Student: The target is a cytoplasmic protein from Gammaproteobacteria: MSWTLEDLQALIDSRRGWEVDSVDSGTLIINNSEDSLIAYLTVSEQQIVVESILFPEQNVHDVDALNREILQTHKLIPLTNIGVNRVDEVNYYVAYGALSSQAKDKSIIIEIATLFRNAETFIDMYNHHLAY

The starting binder is a nanobody, numbered sequentially rather than by an antibody scheme: QVQLVESGGGLVQPGGSLRLSCAASGFLISLVEVGWYRQAPGKQRELVARFDRRRRTNYADSVKGRFTISGDNAKNTVYLQMNSLKPEDTAVYYCNAAVIVSLRNSATTDYWGQGTQVTVSS

Predicted starting complex, target first:
């Protein structure tokens, strides 16, 4: 059985410290009030993807150097990966995790909580590349 | 839930100063276009000052040198410092943000506050 967005919203909204909003039929926005972090959750027939913005590309001193380091090191941080999303004219580095759409509720909660912690870890790991 | 709450408006004499605040929740002001618009009675809403996503500032010509937009990321708040106020600055001032609502679809949505009244009169 696969999660619906409504069931995911109810699950996530039940957790202390997280506020969730639905902005369309495929996306939830999760606000972690304790850390001021935002995550975007989508679900398809195959997977649940949760993403959090780390920093925009214009804050990066040397994009090629950062990208090489990310490719070599992000896999050392469990359960969370790094990619790039473009919104309008800006590229954003994002931390993200993906689960089967049939994942158990505990796994979904662990993935989201881990994403918030790992987003901070990634920001710290790559901070020396930022010129902001 | 995305929310923008303006404060700091009021009545002030010409030449005076006010500082408007826009407290944001449900998104990070550092990651979005955010700024101030105003609407005088009988007129269309117009840009006052705005941060773009690259953090560049844009001011209306009528306020350049008198108004300053700034942000406090720790408080998730955007400010508008208004100096040398003139009667033509009288308007309702609105906070606006173009909030990212989908990374996958590259989508943004505009959110507006309720507005705060600024009145400049002798």

Where do they meet?

Tutor: Mostly on the target's strands and adjoining loops. In the binder's CDR3, I100, V101 and L103 cover a largely hydrophobic surface that includes target V23, I29, Y40, I53, V87 and Y92. Binder L31 in CDR1 also touches I53, while binder R53 in CDR2 forms a salt bridge with target D88. All structures and binding effects here are computed, not measured.

Student: With the starting binder as our reference, how would you describe the impact of L31F and R54K on binding?

Tutor: Positive, the prediction says. Binder L31 touches target I53 and makes a backbone hydrogen bond to Y92, whereas F31 packs against both. In CDR2, K54 rests on target V90 in place of R54's hydrogen bond to the E89 backbone. An aromatic ring plausibly covers I53 and Y92 better, though either mutation could be responsible. This variant becomes the reference.

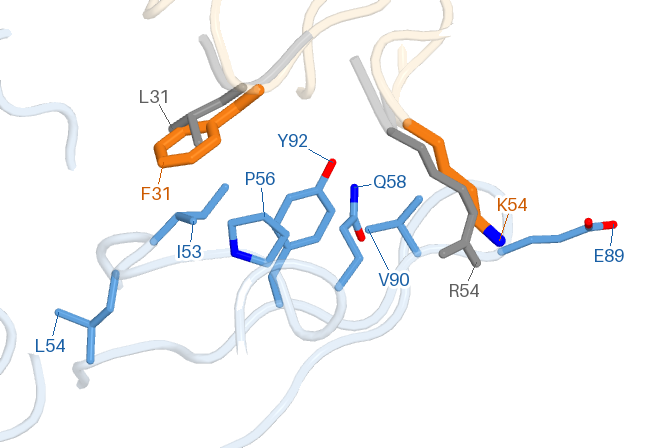
L31F and R54K near target I53, E89, V90 and Y92, with old side chains gray, new ones orange and target residues blue. Each close-up shows one of several predicted models, with close polar atoms joined by dashes; the text follows the consensus of the predictions, so the two can differ.

Student: Will S106Q let the binder engage the target more strongly?

Tutor: No, about as strongly, as modelled. In CDR3, S106 hydrogen-bonds to the backbone of target R86, while Q106 leans against that residue. Binder S102 gains a hydrogen bond to target T27, and binder R104 packs against target V49. These changes may balance out, and the reference stays.

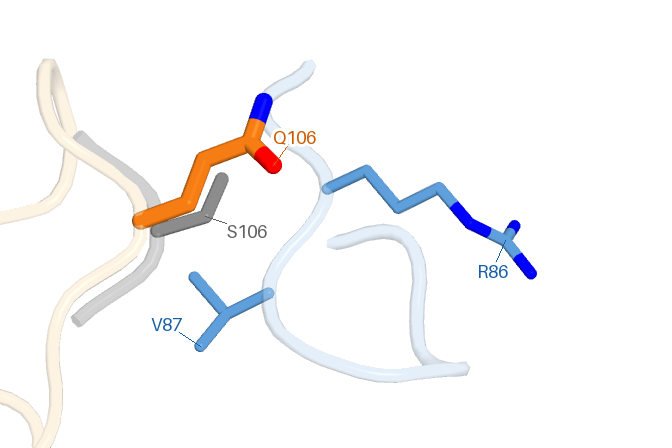
S106Q beside target R86 and V87.

Student: Weaker or stronger: the binder with K54L and S106A?

Tutor: Neither, by prediction. L54 keeps lysine's contact with target V90 and adds P56 and Q58, while A106 trades the bond to target R86 for contact with V87. Binder R53 loses its backbone hydrogen bond to target Q58. Extra packing perhaps just offsets the lost bonds, and neither mutation is kept.

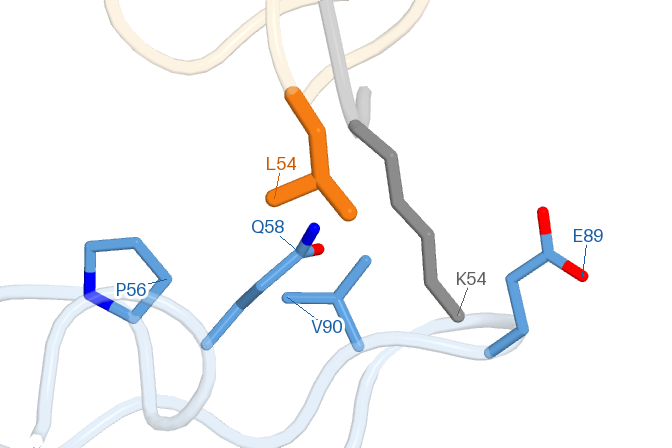
K54L beside target P56, Q58, E89 and V90.

Student: What impact do K54I and L103Q have?

Tutor: Strongly negative, most likely, and no reliable bound structure emerges. In the reference, K54 touches target V90, and L103 nestles among target Y40, E51, I53, N85 and V94. A polar amide probably suits that largely hydrophobic site poorly, although K54I may contribute. Both are dropped.

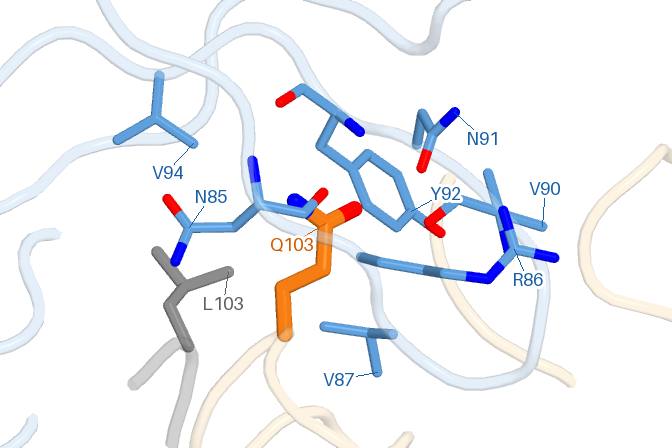
L103Q, overlaid on the reference pose, near target N85, V87, Y92 and V94.

Student: Will I100M, R104T and S106H make the binder hold more tightly?

Tutor: No, much less tightly, according to the prediction, which cannot place it with confidence. These CDR3 mutations alter I100's fit against target Y40, V87 and Y92, R104's light contact around target V49, and the serine that bonds to target R86. Flexible methionine may fit worse than branched isoleucine, but the effects cannot be separated. The reference stands.

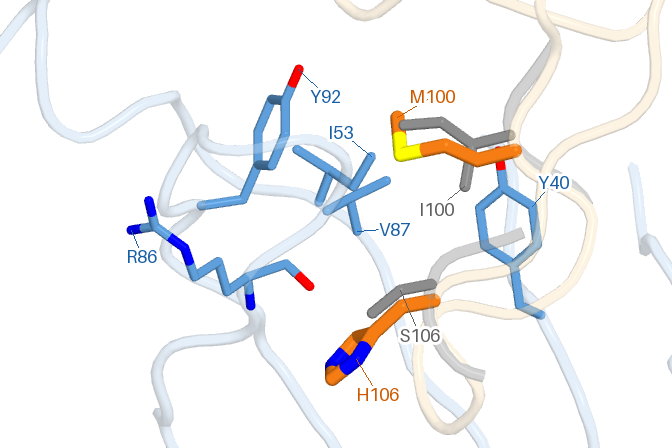
I100M and S106H near target Y40, R86, V87 and Y92.

Student: Weaker or stronger with G26S, F31D and Y111E?

Tutor: Far weaker, as computed, with no dependable pose, so none is kept. In the reference, binder G26 only grazes target I29, N31 and I38, and binder Y111 brushes target V23. F31 sits against target I53 and Y92, making F31D the main suspect, since burying a carboxylate there would be costly.

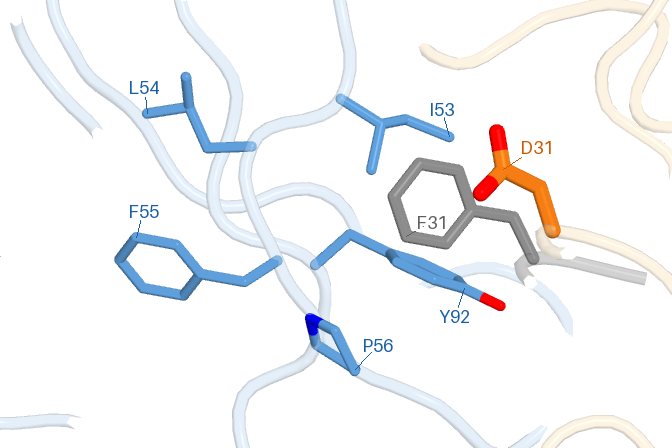
F31D near target I53, P56 and Y92.

Student: How would you describe the effect of L103I and R104Y?

Tutor: Very negative, most likely, leaving the binder's placement uncertain. Isoleucine is still hydrophobic, but it branches nearer the backbone and might spoil L103's fit or its backbone hydrogen bond to target N85. A bulky tyrosine could also crowd the spot where R104 skims target T42 and V49. The reference is unchanged.

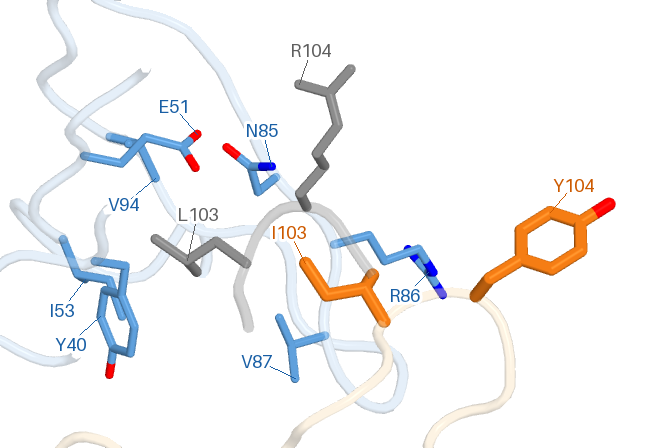
L103I and R104Y, overlaid on the reference pose, near target Y40, E51, I53, N85 and V94.

Student: Will V101P let the binder engage more strongly?

Tutor: No, predicted binding is far weaker, and no convincing complex forms. Binder V101 lies against target V23 and I29. Proline removes a backbone NH and restricts the chain's angles, so it probably distorts CDR3 between I100 and L103. Valine stays.

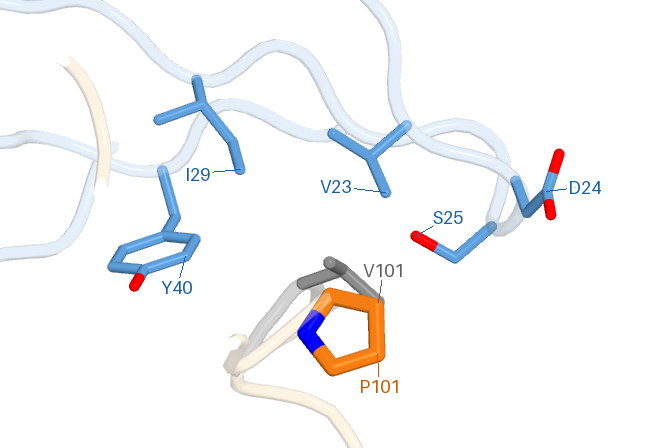
V101P near target V23, I29 and Y40.

Student: Weaker or stronger: the binder with L28D?

Tutor: Neither, in the model. L28 in CDR1 touches target S36, while D28 has no lasting contact. Elsewhere, binder V101 gains a backbone hydrogen bond to target S25, and binder E33 approaches the similarly charged target D88. The leucine contact seems dispensable, but the reference remains.

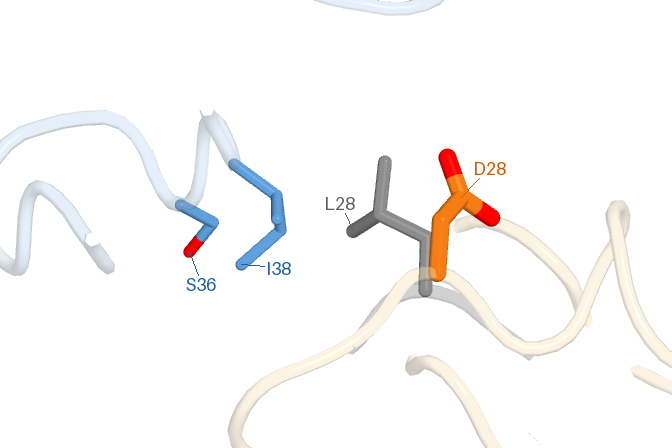
L28D beside target S36 and I38.

Student: What is the impact of V34M with K54R?

Tutor: Negative, most likely. Binder position 34 in CDR1 has no steady target contact with either residue. R54 regains its hydrogen bond to the target E89 backbone and touches Q58, but gives up lysine's packing against V90. That trade may be unfavorable, or methionine may disturb the nanobody's interior. Neither is carried forward.

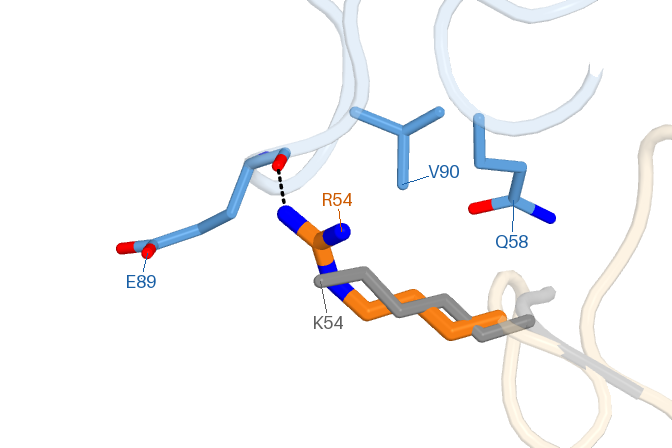
K54R beside target Q58, E89 and V90.

Student: Will G26D, K54L and S102G strengthen the interaction?

Tutor: No, it is expected to be much weaker, with no trustworthy pose. K54L, next to target V90, is tolerated alongside S106A, which points toward the other mutations. Binder G26 and S102 touch the target only lightly, S102 at D24, T27 and Y40, so contacts explain little. Removing one glycine and adding another may change the loops' shapes. The reference holds.

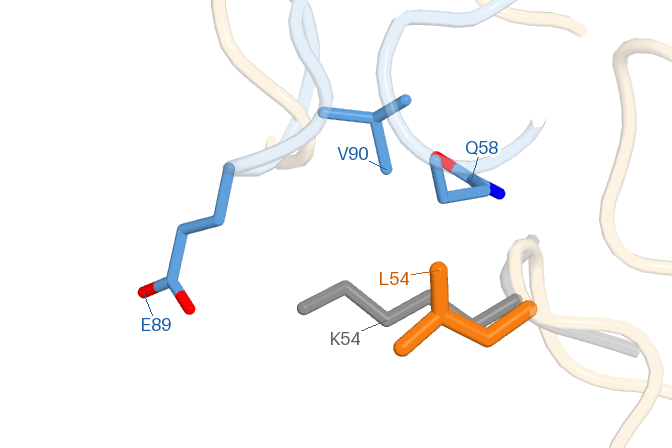
K54L, overlaid on the reference pose, near target Q58, E89 and V90.

Student: Weaker or stronger with F31K alone?

Tutor: Much weaker, by prediction, and the binder finds no settled position. Lysine replaces the ring lying against target I53 and Y92. Together with the variant containing F31D, this suggests that the patch dislikes charge of either sign. F31 stays.

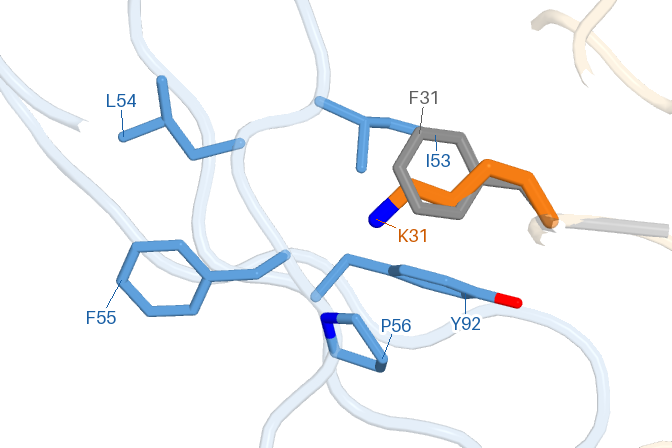
F31K, overlaid on the reference pose, near target I53, P56 and Y92.

Student: How would you describe the impact of S106G and A107R?

Tutor: Positive, most likely. G106 gives up the hydrogen bond to target R86 and only brushes R86 and V87, while R107 reaches target S25, where alanine has no steady contact. Binder V101 gains a backbone hydrogen bond to target T27, but I100 loses its own to target Y40, and L103 stops packing against target N85. Glycine may let CDR3 resettle, and arginine may suit the acidic surroundings. Both enter the reference.

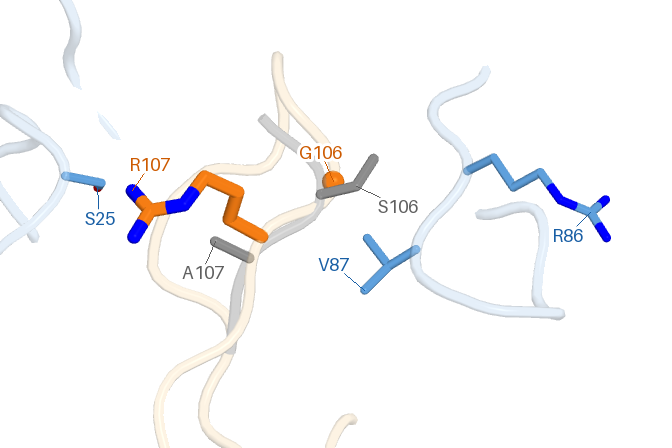
S106G and A107R near target S25, R86 and V87.

Student: Will K54H and V101Y let it engage more strongly?

Tutor: No, far less strongly, as computed, and without a reliable pose. In the reference, K54 rests on target E89 and V90, while V101 touches target V23 and bonds to T27. Tyrosine may be too large for valine's place, though histidine could share the blame. Both are discarded.

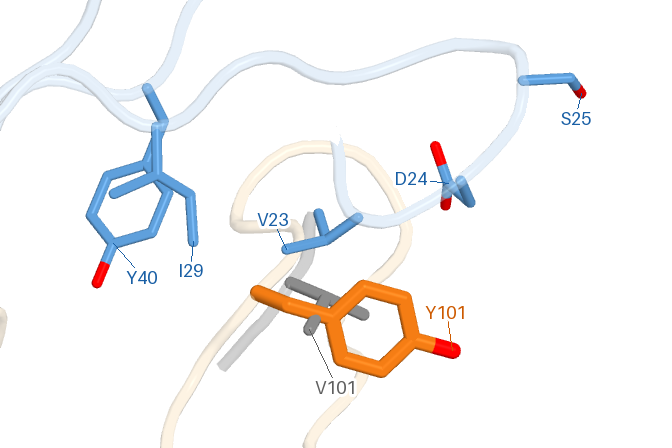
V101Y near target V23, D24, I29 and Y40.

Student: Weaker or stronger: the binder with S30E, A98N and Y111L?

Tutor: Stronger, the model predicts. Position 30 in CDR1 has no steady target contact before or after. In CDR3, N98 picks up a faint contact with target D88, and L111 loses tyrosine's faint one with target V23. The clearer gains lie elsewhere: binder Q1 makes a backbone hydrogen bond to target E19, and binder V2 and L103 pack against target D21 and S52, respectively. The benefit looks indirect and cannot be assigned to one mutation. All three join the reference.

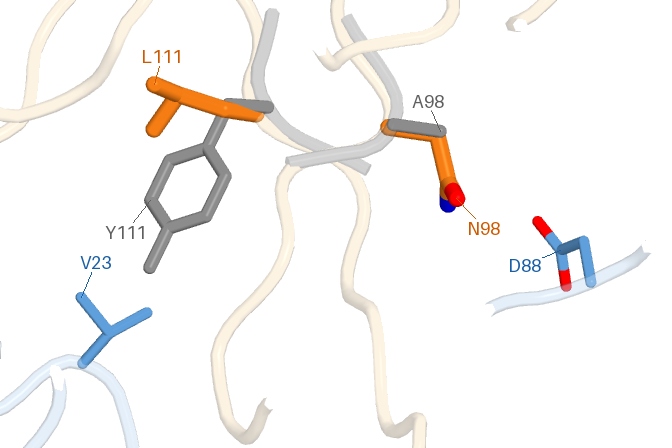
A98N and Y111L with target V23 and D88.

Student: What effect does V32S have on binding?

Tutor: A positive one, most likely. Neither residue at this CDR1 position steadily touches the target. Binder F31 loses a backbone hydrogen bond to target Y92 that it makes in the current reference, and L103 loses its contact with target S52. The contacts don't explain the gain, but V32S is carried forward.

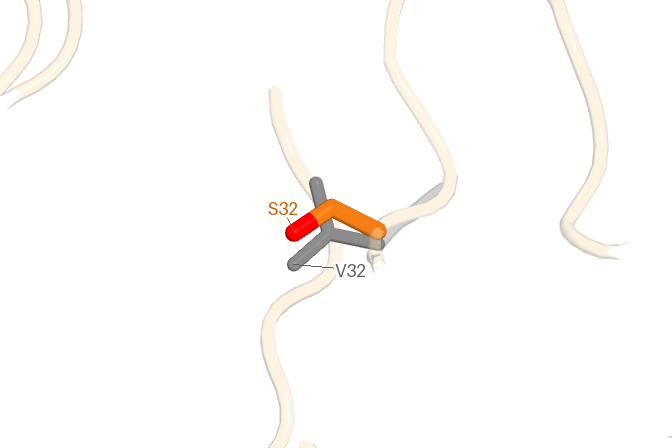
V32S, with no target residue close enough to be drawn.

Student: Will K54Q and I100K give a stronger hold on the target?

Tutor: No, a far weaker one is predicted, with no credible bound arrangement. I100 lies against target Y40, V87 and Y92, where lysine would probably have to bury its charge. K54Q also removes a positive charge beside target E89 and may add to the loss. Neither is kept.

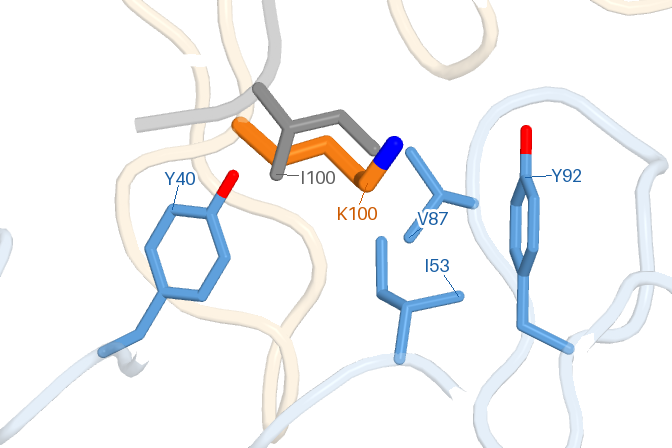
I100K near target Y40, I53, V87 and Y92.

Student: Which design is best overall?

Tutor: The one carrying S30E, L31F, V32S, R54K, A98N, S106G, A107R and Y111L. Its predicted binding is far better than the starting binder's, and its interface is modelled with confidence.

Its sequence is: QVQLVESGGGLVQPGGSLRLSCAASGFLIEFSEVGWYRQAPGKQRELVARFDRKRRTNYADSVKGRFTISGDNAKNTVYLQMNSLKPEDTAVYYCNANVIVSLRNGRTTDLWGQGTQVTVSS

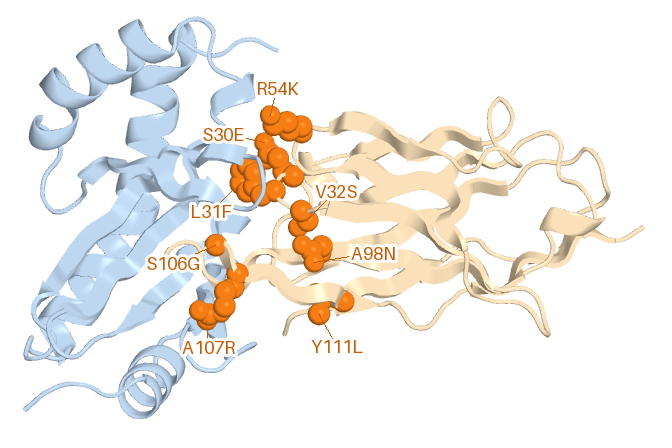
The final complex, with the target pale blue, the binder pale orange and side chains that differ from the start as orange spheres.

Student: So what does this target want from a binder?

Tutor: The predictions favor a closely fitted hydrophobic center. That means an aromatic F31 against target I53 and Y92, a branched I100 against target Y40, V87 and Y92, and a small V101 beside target V23. Binder L103 fills the space among target Y40, E51, I53 and V94, with a backbone hydrogen bond to N85.

Around that center, they favor positive side chains facing the target's acidic loops. Binder R53, R56 and R107 form salt bridges with target D88, E89 and D24, respectively, and binder K54 lies along target E89 and V90, though no variant isolates these contributions. Serine at binder position 32 is favored too, so residues beside the contacts deserve attention.

The clearest things to avoid are lysine at binder position 31 and proline at 101. Variants with several mutations also caution against aspartate at 31, a bulky ring at 101, and replacing I100 or L103, even with another hydrophobic residue.